The target is a flavin reductase like domain-containing protein from Chloroflexota, with this sequence: MKKVKNLDDQLTLRECWGRFTTGVSIITTRLDNKKIHGMTANGILSVSLNPPIVLVSIGIERNTHDFIKKKKSFGISVLNSSQKEIAEYFSKDNILGENFFDYKEMPLGELVICKSIAQFECNLFKEIKIFDHTLFLATIDNFDFSEGDPLIWLDSKYKKI

The starting design is a minibinder of 65 residues: SSFFDENFSDPEKAVITAFMKEQGYSEEEFKNFSKEEFLKAFDKAAENGQTNTAFVVLKLIVLSN

A model of the two together, with the target as the first chain:
């Protein structure tokens, strides 16, 4: 089994992961009235369509991690190609509840990003801690989509199709 | 009381049930499985080519309990 022994190995592994193209999403959880806490993420995995289940991998150091554990509910917004500014905003570690962007209220009360190309309202049912990340497993209780091109993450850069 | 009834939330029970039925087990059979019997059934599914994402996550769910 190969081990990551030094900084050069870590940089090489990071470049390898950069080749794995993903979409870009915002994970949000509603704090009170119209305040949210959110983070930019691409560690999202469909587990099942029926029953509808998603897995989200979140670093334990992110503030959103602890808010999701407490609230047990969250939203996912898949960003369109024009929403790079939103992705950059929520990529910062110290983002507290803000209402700078337009949010849509989902049927159970969570907030998602307006004009995103897909929205999921999720309820947490299991946490699996793995080193410095938690795998959150959740039901998808409400969802919707709209037309648009996705925002892309490739080679550690935001790109368009 | 069984391992299945005591160790899984309702959403976990639902996804395990859907998978086990797809593999050909009845509810009477798998609802009485021990943890080890579930893992053996998952190993058999893997031998038969079951490698998708949902299968891997189900195995993690069982192993974590």
């Amino acid at each position: 089994m190969k081990k990551v022994k030094n900084l050069d190995d870590q940089l090489t592994l990071r470049e390898c992961w950069g080749r794995f193209t993903t979409g870009v999403s915002i994970i949000t959880t509603r704090l009170d009235n119209k305040k949210i806490h959110g983070m930019t993420a691409n560690g999202i995995l469909s587990v099942s369509l029926n029953p509808p289940i998603v897995l989200v991998s979140i670093g334990i150091e992110r503030n959103t991690h602890d808010f999701i554990k407490k609230k047990k509910s969250f939203g996912i917004s898949v960003l369109n190609s024009s929403q790079k500014e939103i992705a950059e905003y929520f990529s910062k570690d110290n983002i507290l509840g803000e209402n700078f962007f337009d949010y849509k209220e989902m049927p159970l009360g969570e907030l998602v990003i307006c004009k995103s190309i897909a929205q999921f309202e999720c309820n947490l049912f299991k946490e699996i801690k793995i080193f410095d990340h938690t795998l959150f497993l959740a039901t998808i209780d409400n969802f919707d989509f709209s037309e648009g091109d996705p925002l892309i993450w490739l080679d550690s850069k935001y790109k368009k199709i | 009381s069984s391992f299945f009834d005591e160790n899984f939330s309702d959403p976990e029970k639902a996804v395990i049930t859907a998978f086990m039925k797809e593999q050909g087990y009845s509810e009477e059979e798998f609802k009485n499985f021990s943890k080890e019997e579930f893992l053996k059934a998952f190993d058999k599914a893997a031998e038969n080519g079951q490698t998708n994402t949902a299968f891997v996550v189900l195995k993690l769910i069982v192993l974590s309990n």

The site is a largely hydrophobic stretch of the target's strands, taking in L45, S46, V47, S48, I53, L55, F125, K126, I128, L135, L137 and T139, with N50 and P51 in a loop. The binder meets it with two helices. From helix 2, P11, E12, A14 and V15 cover the target's F125, T139, P51 and I53, and E12 forms a salt bridge with K126. From helix 5, T53, A54, V57 and I61 lie against the target's L45, V47 and L137, while the binder's last residues, S64 and N65, hydrogen-bond to K126. Every structure and binding outcome here is a computer prediction, and none has been measured.

We begin with S9→A + L60→I + N65→H. The binder's S9 only grazes the target's F125, L60 brushes I128 and L135, and N65 has its hydrogen bond to K126. The variant gives a loss in predicted affinity, and we keep the starting design. No reliable pose emerges. Histidine may be a poorer partner for the lysine, but any of the three replacements could be responsible.

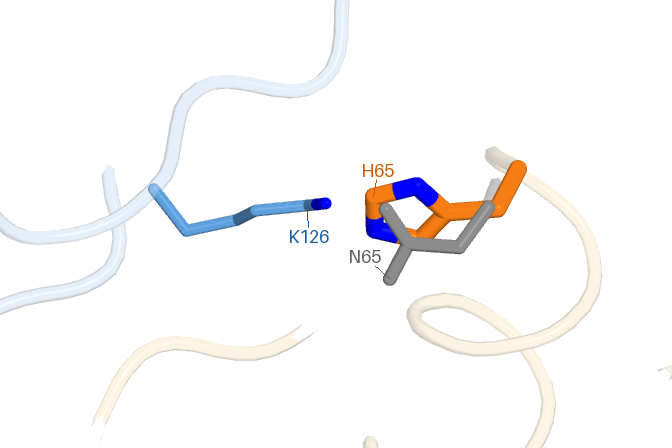
N65→H beside the target's K126, with the old side chain in gray, the new one in orange and the target in blue. Throughout, dashed lines are the polar contacts of just the one model drawn; a bond that most other predictions lack is treated as absent in the text.

The next round tries V15→L in helix 2, where the valine rests on the target's P51 and I53. Against the starting design, this variant wins on predicted affinity and is carried forward. Leucine touches the same residues. It is one carbon larger and reaches farther, so it probably fills this hydrophobic spot more snugly.

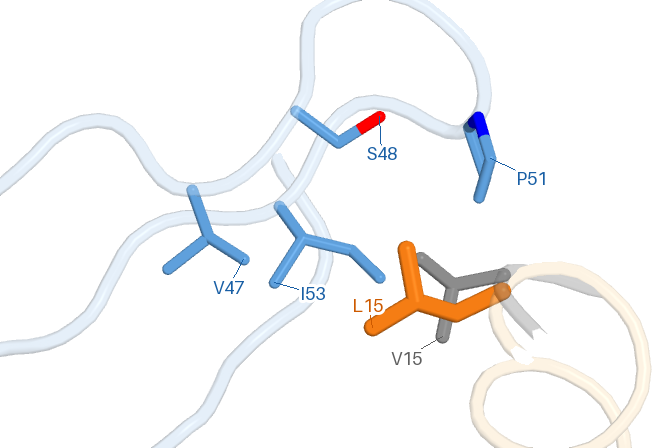
V15→L among the target's V47, S48, P51 and I53.

Now E47→K reverses a charge in the binder's helix 4, at a position with no lasting contact with the target. The prediction is essentially no change from the best design so far, so the glutamate stays. Lysine finds no partner on the target either, which is probably why the charge matters so little.

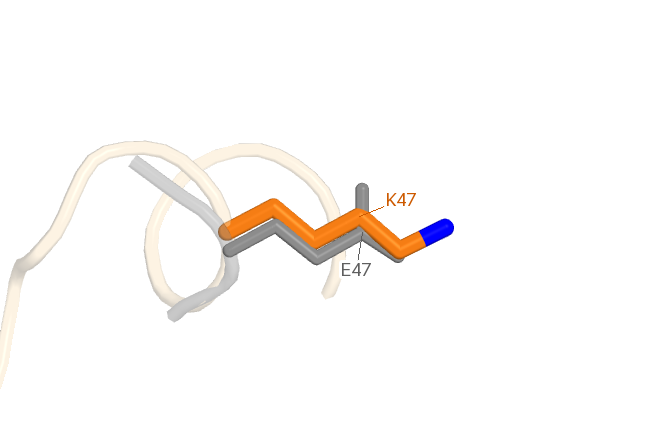
E47→K, with no target residue near enough to draw.

Then comes L15→V + A45→L. The binder's L15 sits on the target's P51 and I53, while its A45, in helix 4, has no regular contact. Checked in silico, the pair looks like a downgrade, and we drop it. The valine here keeps P51 but loses I53, and the new leucine gains nothing on the target. Undoing the earlier gain at position 15 could explain this, though A45→L may contribute.

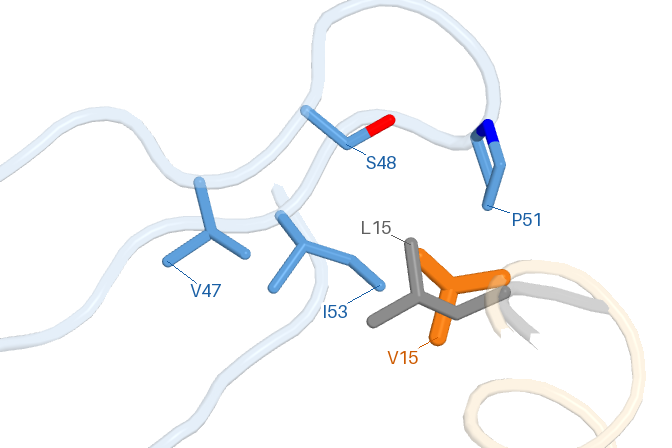
L15→V near the target's V47, S48, P51 and I53.

With E12→D we shorten the binder's glutamate that lies against the target's F125 and pairs with K126. The result is a large loss in predicted affinity, so E12 remains. The variant has no dependable pose. Aspartate carries the same charge with one methylene fewer, which suggests that the side chain needs its full length to lie along the aromatic ring and still reach the lysine.

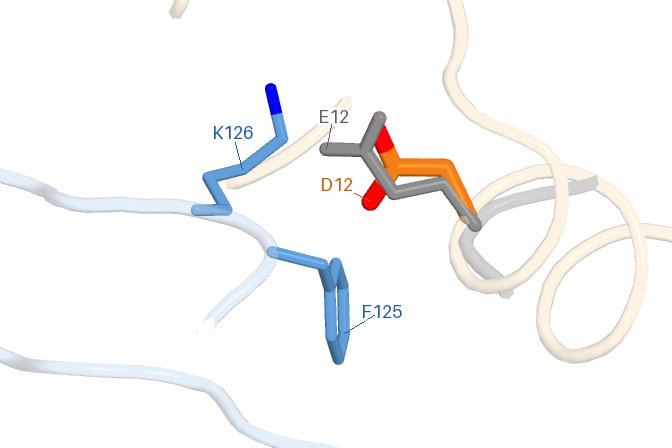
E12→D beside the target's F125 and K126.

The following round combines L15→V + T53→A + A54→V. Beforehand, the binder's L15 touches the target's P51 and I53, T53 touches L45, and A54 touches V47. This variant loses to the best design so far on modelled affinity and is set aside. All three new residues keep those partners, so the contacts don't explain the drop. It fits a preference for leucine at 15, but we cannot separate that from the helix 5 replacements.

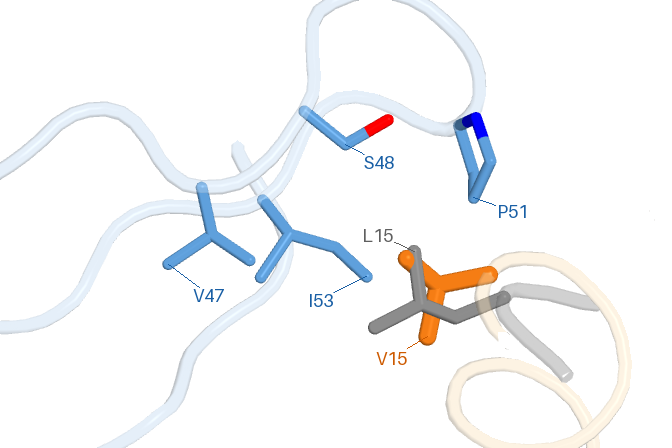
L15→V with the target's V47, S48, P51 and I53.

Next is F55→L, at a position in the binder's helix 5 that makes no consistent contact with the target. The computed binding improves on the best design so far, and we carry L55 forward. Leucine makes no such contact either, so the interface offers no direct explanation. Perhaps it alters the binder's own packing and lets the helix sit better.

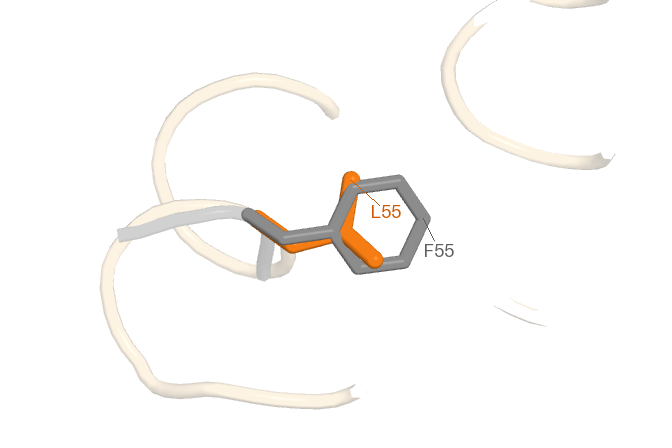
F55→L, with no target residue close enough to show.

At the binder's tail we try N65→S. In the current design, the asparagine only just reaches the target's K126. In silico this looks like a wash, and N65 stays. Serine is in equally faint contact with the lysine, so we have probably traded one marginal polar interaction for another.

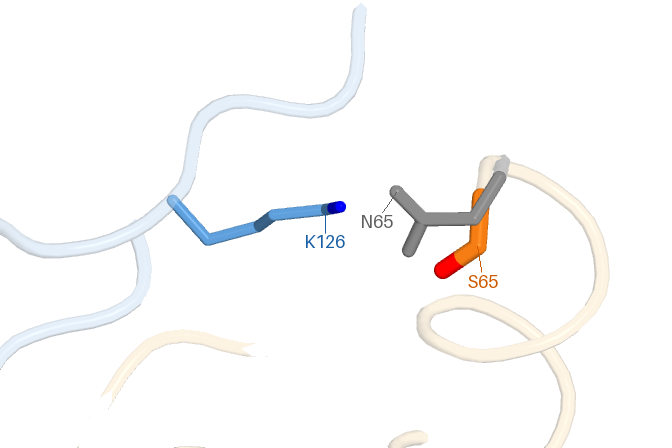
N65→S next to the target's K126.

Back in helix 2, A14→G removes the methyl group that the binder sets against the target's P51. Predicted affinity falls steeply, and we keep the alanine. No convincing pose is found for the variant. Glycine has no side chain to offer the proline ring and also tends to destabilize helices, and either effect could be at work.

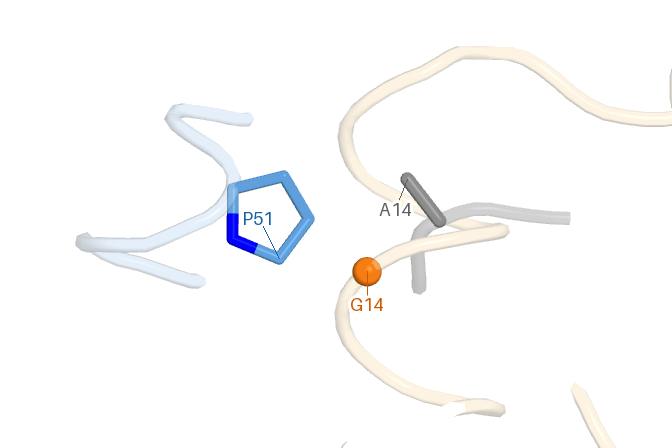
A14→G beside the target's P51, with the variant laid onto the earlier design's pose.

We turn to F3→Y + T53→N. The binder's F3, in helix 1, has no stable contact with the target, and T53 at this stage leans on L45 and V47. The pair beats the best design so far on predicted affinity, and both replacements are kept. N53 gives up V47, stays on L45 and adds a hydrogen bond to the backbone of the target's S46. The binder's N65 also regains its hydrogen bond to K126, while Y3 remains off the interface. An amide is a good partner for exposed strand backbone, so N53 is the likelier contributor, although it is not tested alone.

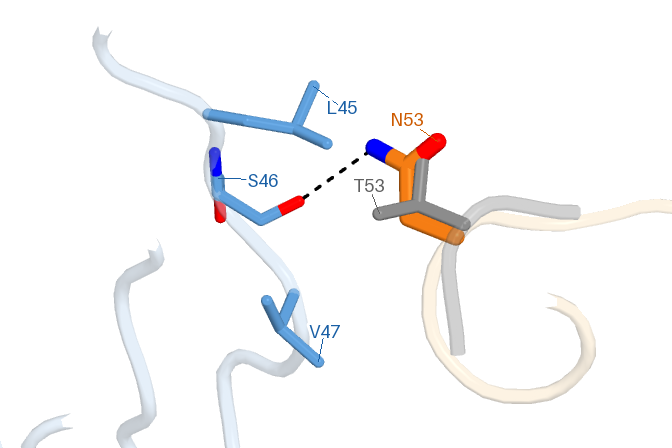
T53→N against the target's L45, S46 and V47.

E47→K now returns on this updated binder, where the glutamate still has no steady partner on the target. The model reports about the same binding as for the best design so far, and we leave E47 in place. The lysine again makes no lasting contact, so this position seems indifferent to the sign of its charge.

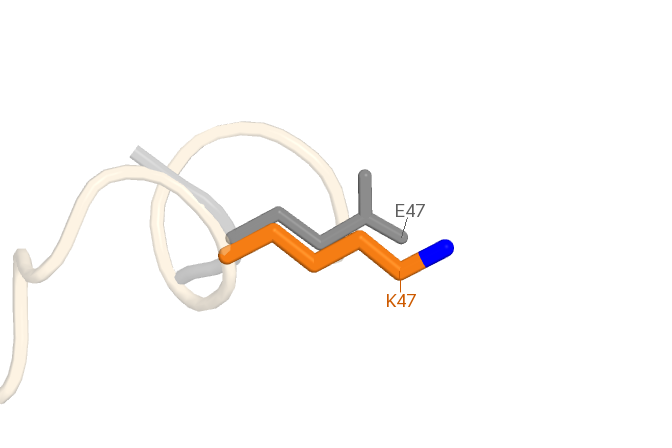
E47→K, with no target residue within drawing range.

The next round is F4→Y + S64→T + N65→Y. The binder's F4 is off the interface, S64 now only skims the target's K126 and I128, and N65 hydrogen-bonds to K126. Computationally this looks like an upgrade, and all three replacements go forward. T64 hydrogen-bonds to K126 and presses against both K126 and I128. Y65 keeps a hydrogen bond to the lysine, and Y4 makes no steady contact. Farther up helix 5, a backbone-to-backbone hydrogen bond appears between the binder's A54 and the target's V47. Threonine offers a hydroxyl and a methyl together, which may suit this mix of lysine and isoleucine, but the gain belongs to the set.

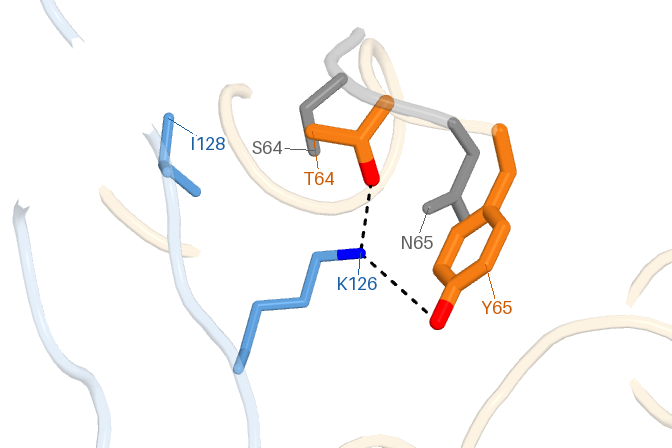
S64→T + N65→Y beside the target's K126 and I128.

Now consider P11→A + N53→F. The binder's P11 lies on the target's F125 and T139, and N53 touches L45 while bonding to the backbone of S46. The variant shows a large loss in expected affinity and is discarded. A11 keeps F125 but loses T139. F53 still meets L45, but its ring cannot make the hydrogen bond to S46, and the backbone bond between the binder's A54 and the target's V47 disappears too. Both helices give something up, so either replacement, or both, may account for the result.

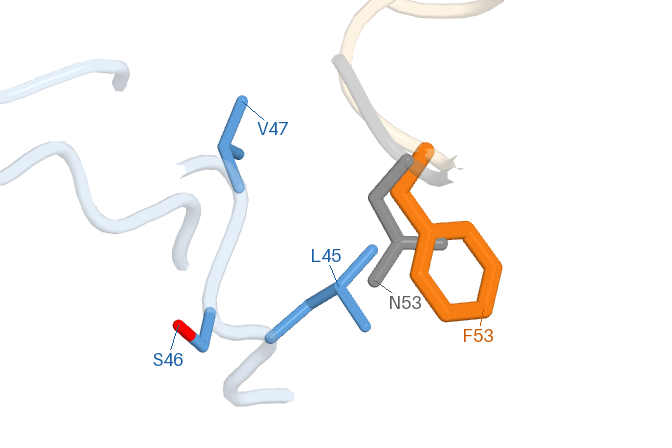
N53→F at the target's L45, S46 and V47.

In helix 2 we next try E12→A + L15→Q. E12 has its contact with the target's F125 and its salt bridge to K126, and L15 covers P51 and I53. This variant trails the best design so far by a wide margin in predicted affinity, so neither replacement is kept. No trustworthy pose results. Alanine cannot form the salt bridge, and glutamine brings a polar group to a hydrophobic patch, so both are plausible causes.

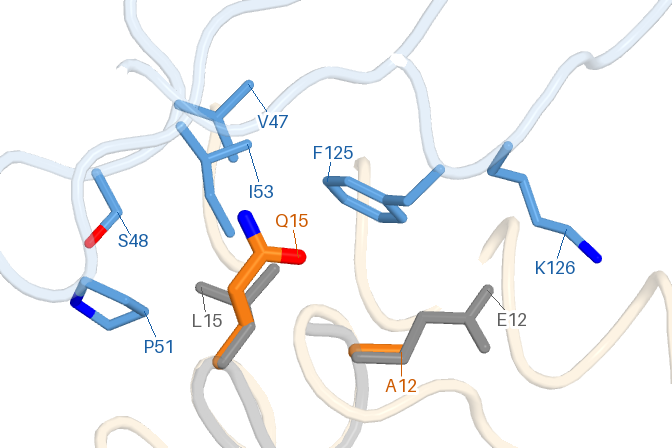
E12→A + L15→Q, laid onto the earlier design's pose, near the target's P51, I53, F125 and K126.

Then we take L15→Q by itself, replacing the leucine that sits on the target's P51 and I53. The prediction is a major regression from the best design so far, and L15 stays. Glutamine still touches I53 but loses P51. Its amide is probably costly to bury among these nonpolar side chains. This replacement is enough to cause a large drop, so the previous round cannot tell us what E12→A does alone.

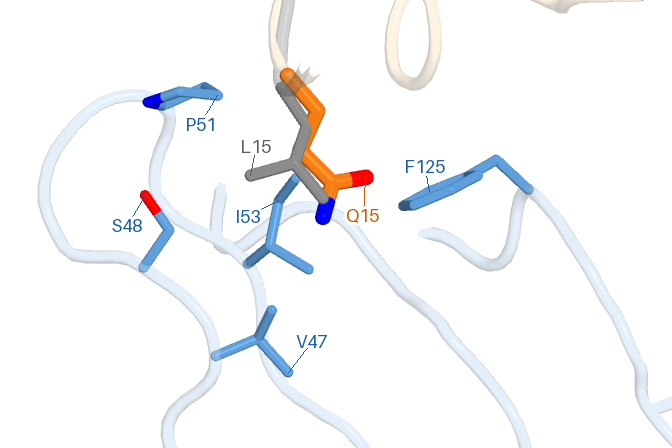
L15→Q among the target's V47, S48, P51, I53 and F125.

With T64→A we trim the binder's threonine, which hydrogen-bonds to the target's K126 and rests against K126 and I128. Checked in silico, this looks like a severe downgrade, and we keep T64. Alanine holds no steady contact with the target, and the backbone bond from the binder's A54 to the target's V47 is lost as well. The threonine likely anchors the end of helix 5 and helps to keep the rest of it seated.

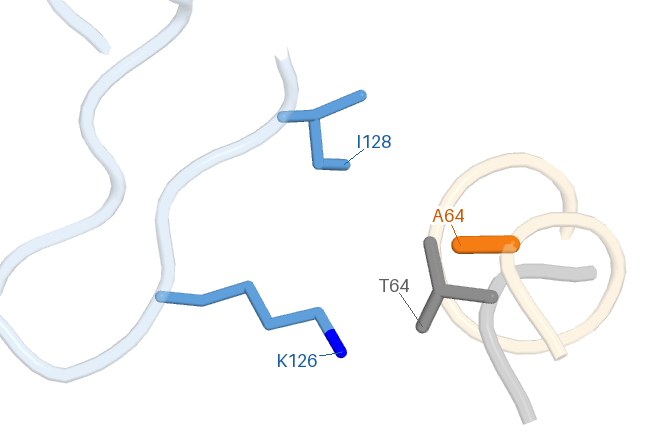
T64→A beside the target's K126 and I128.

The best design overall carries F3→Y + F4→Y + V15→L + T53→N + F55→L + S64→T + N65→Y. It is predicted to bind far better than the start, and its interface is modelled with confidence. Here is its sequence: SSYYDENFSDPEKALITAFMKEQGYSEEEFKNFSKEEFLKAFDKAAENGQTNNALVVLKLIVLTY

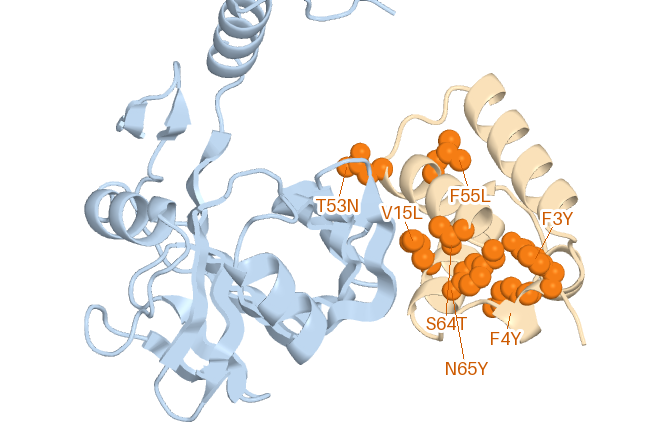
The whole final complex, with the target in pale blue, the binder in pale orange and the side chains that differ from the start as orange spheres.

So what does this target want from a binder? The predictions favor close hydrophobic packing, backed by well-placed polar groups. On helix 2, that means leucine at 15 against the target's P51 and I53, alanine at 14 against P51, and a full-length glutamate at 12 spanning F125 and K126. Proline at 11 covers F125 and T139, though it is never changed alone.

On helix 5, they favor threonine at 64, which serves both the target's K126 and I128. With less certainty, they favor asparagine at 53 for the backbone of S46 and a hydrogen-bonding residue such as tyrosine at 65 for K126. The binder's A54 bonds to the backbone of V47, and its V57 and I61, never varied, cover V47 and L137. Away from the interface, leucine is preferred to phenylalanine at 55, and either charge is tolerated at 47.

The predictions argue against a shorter acid at 12, glycine at 14, valine or especially glutamine at 15, and alanine at 64. A large aromatic at 53 and alanine at 11 also deserve caution, although they are only seen together.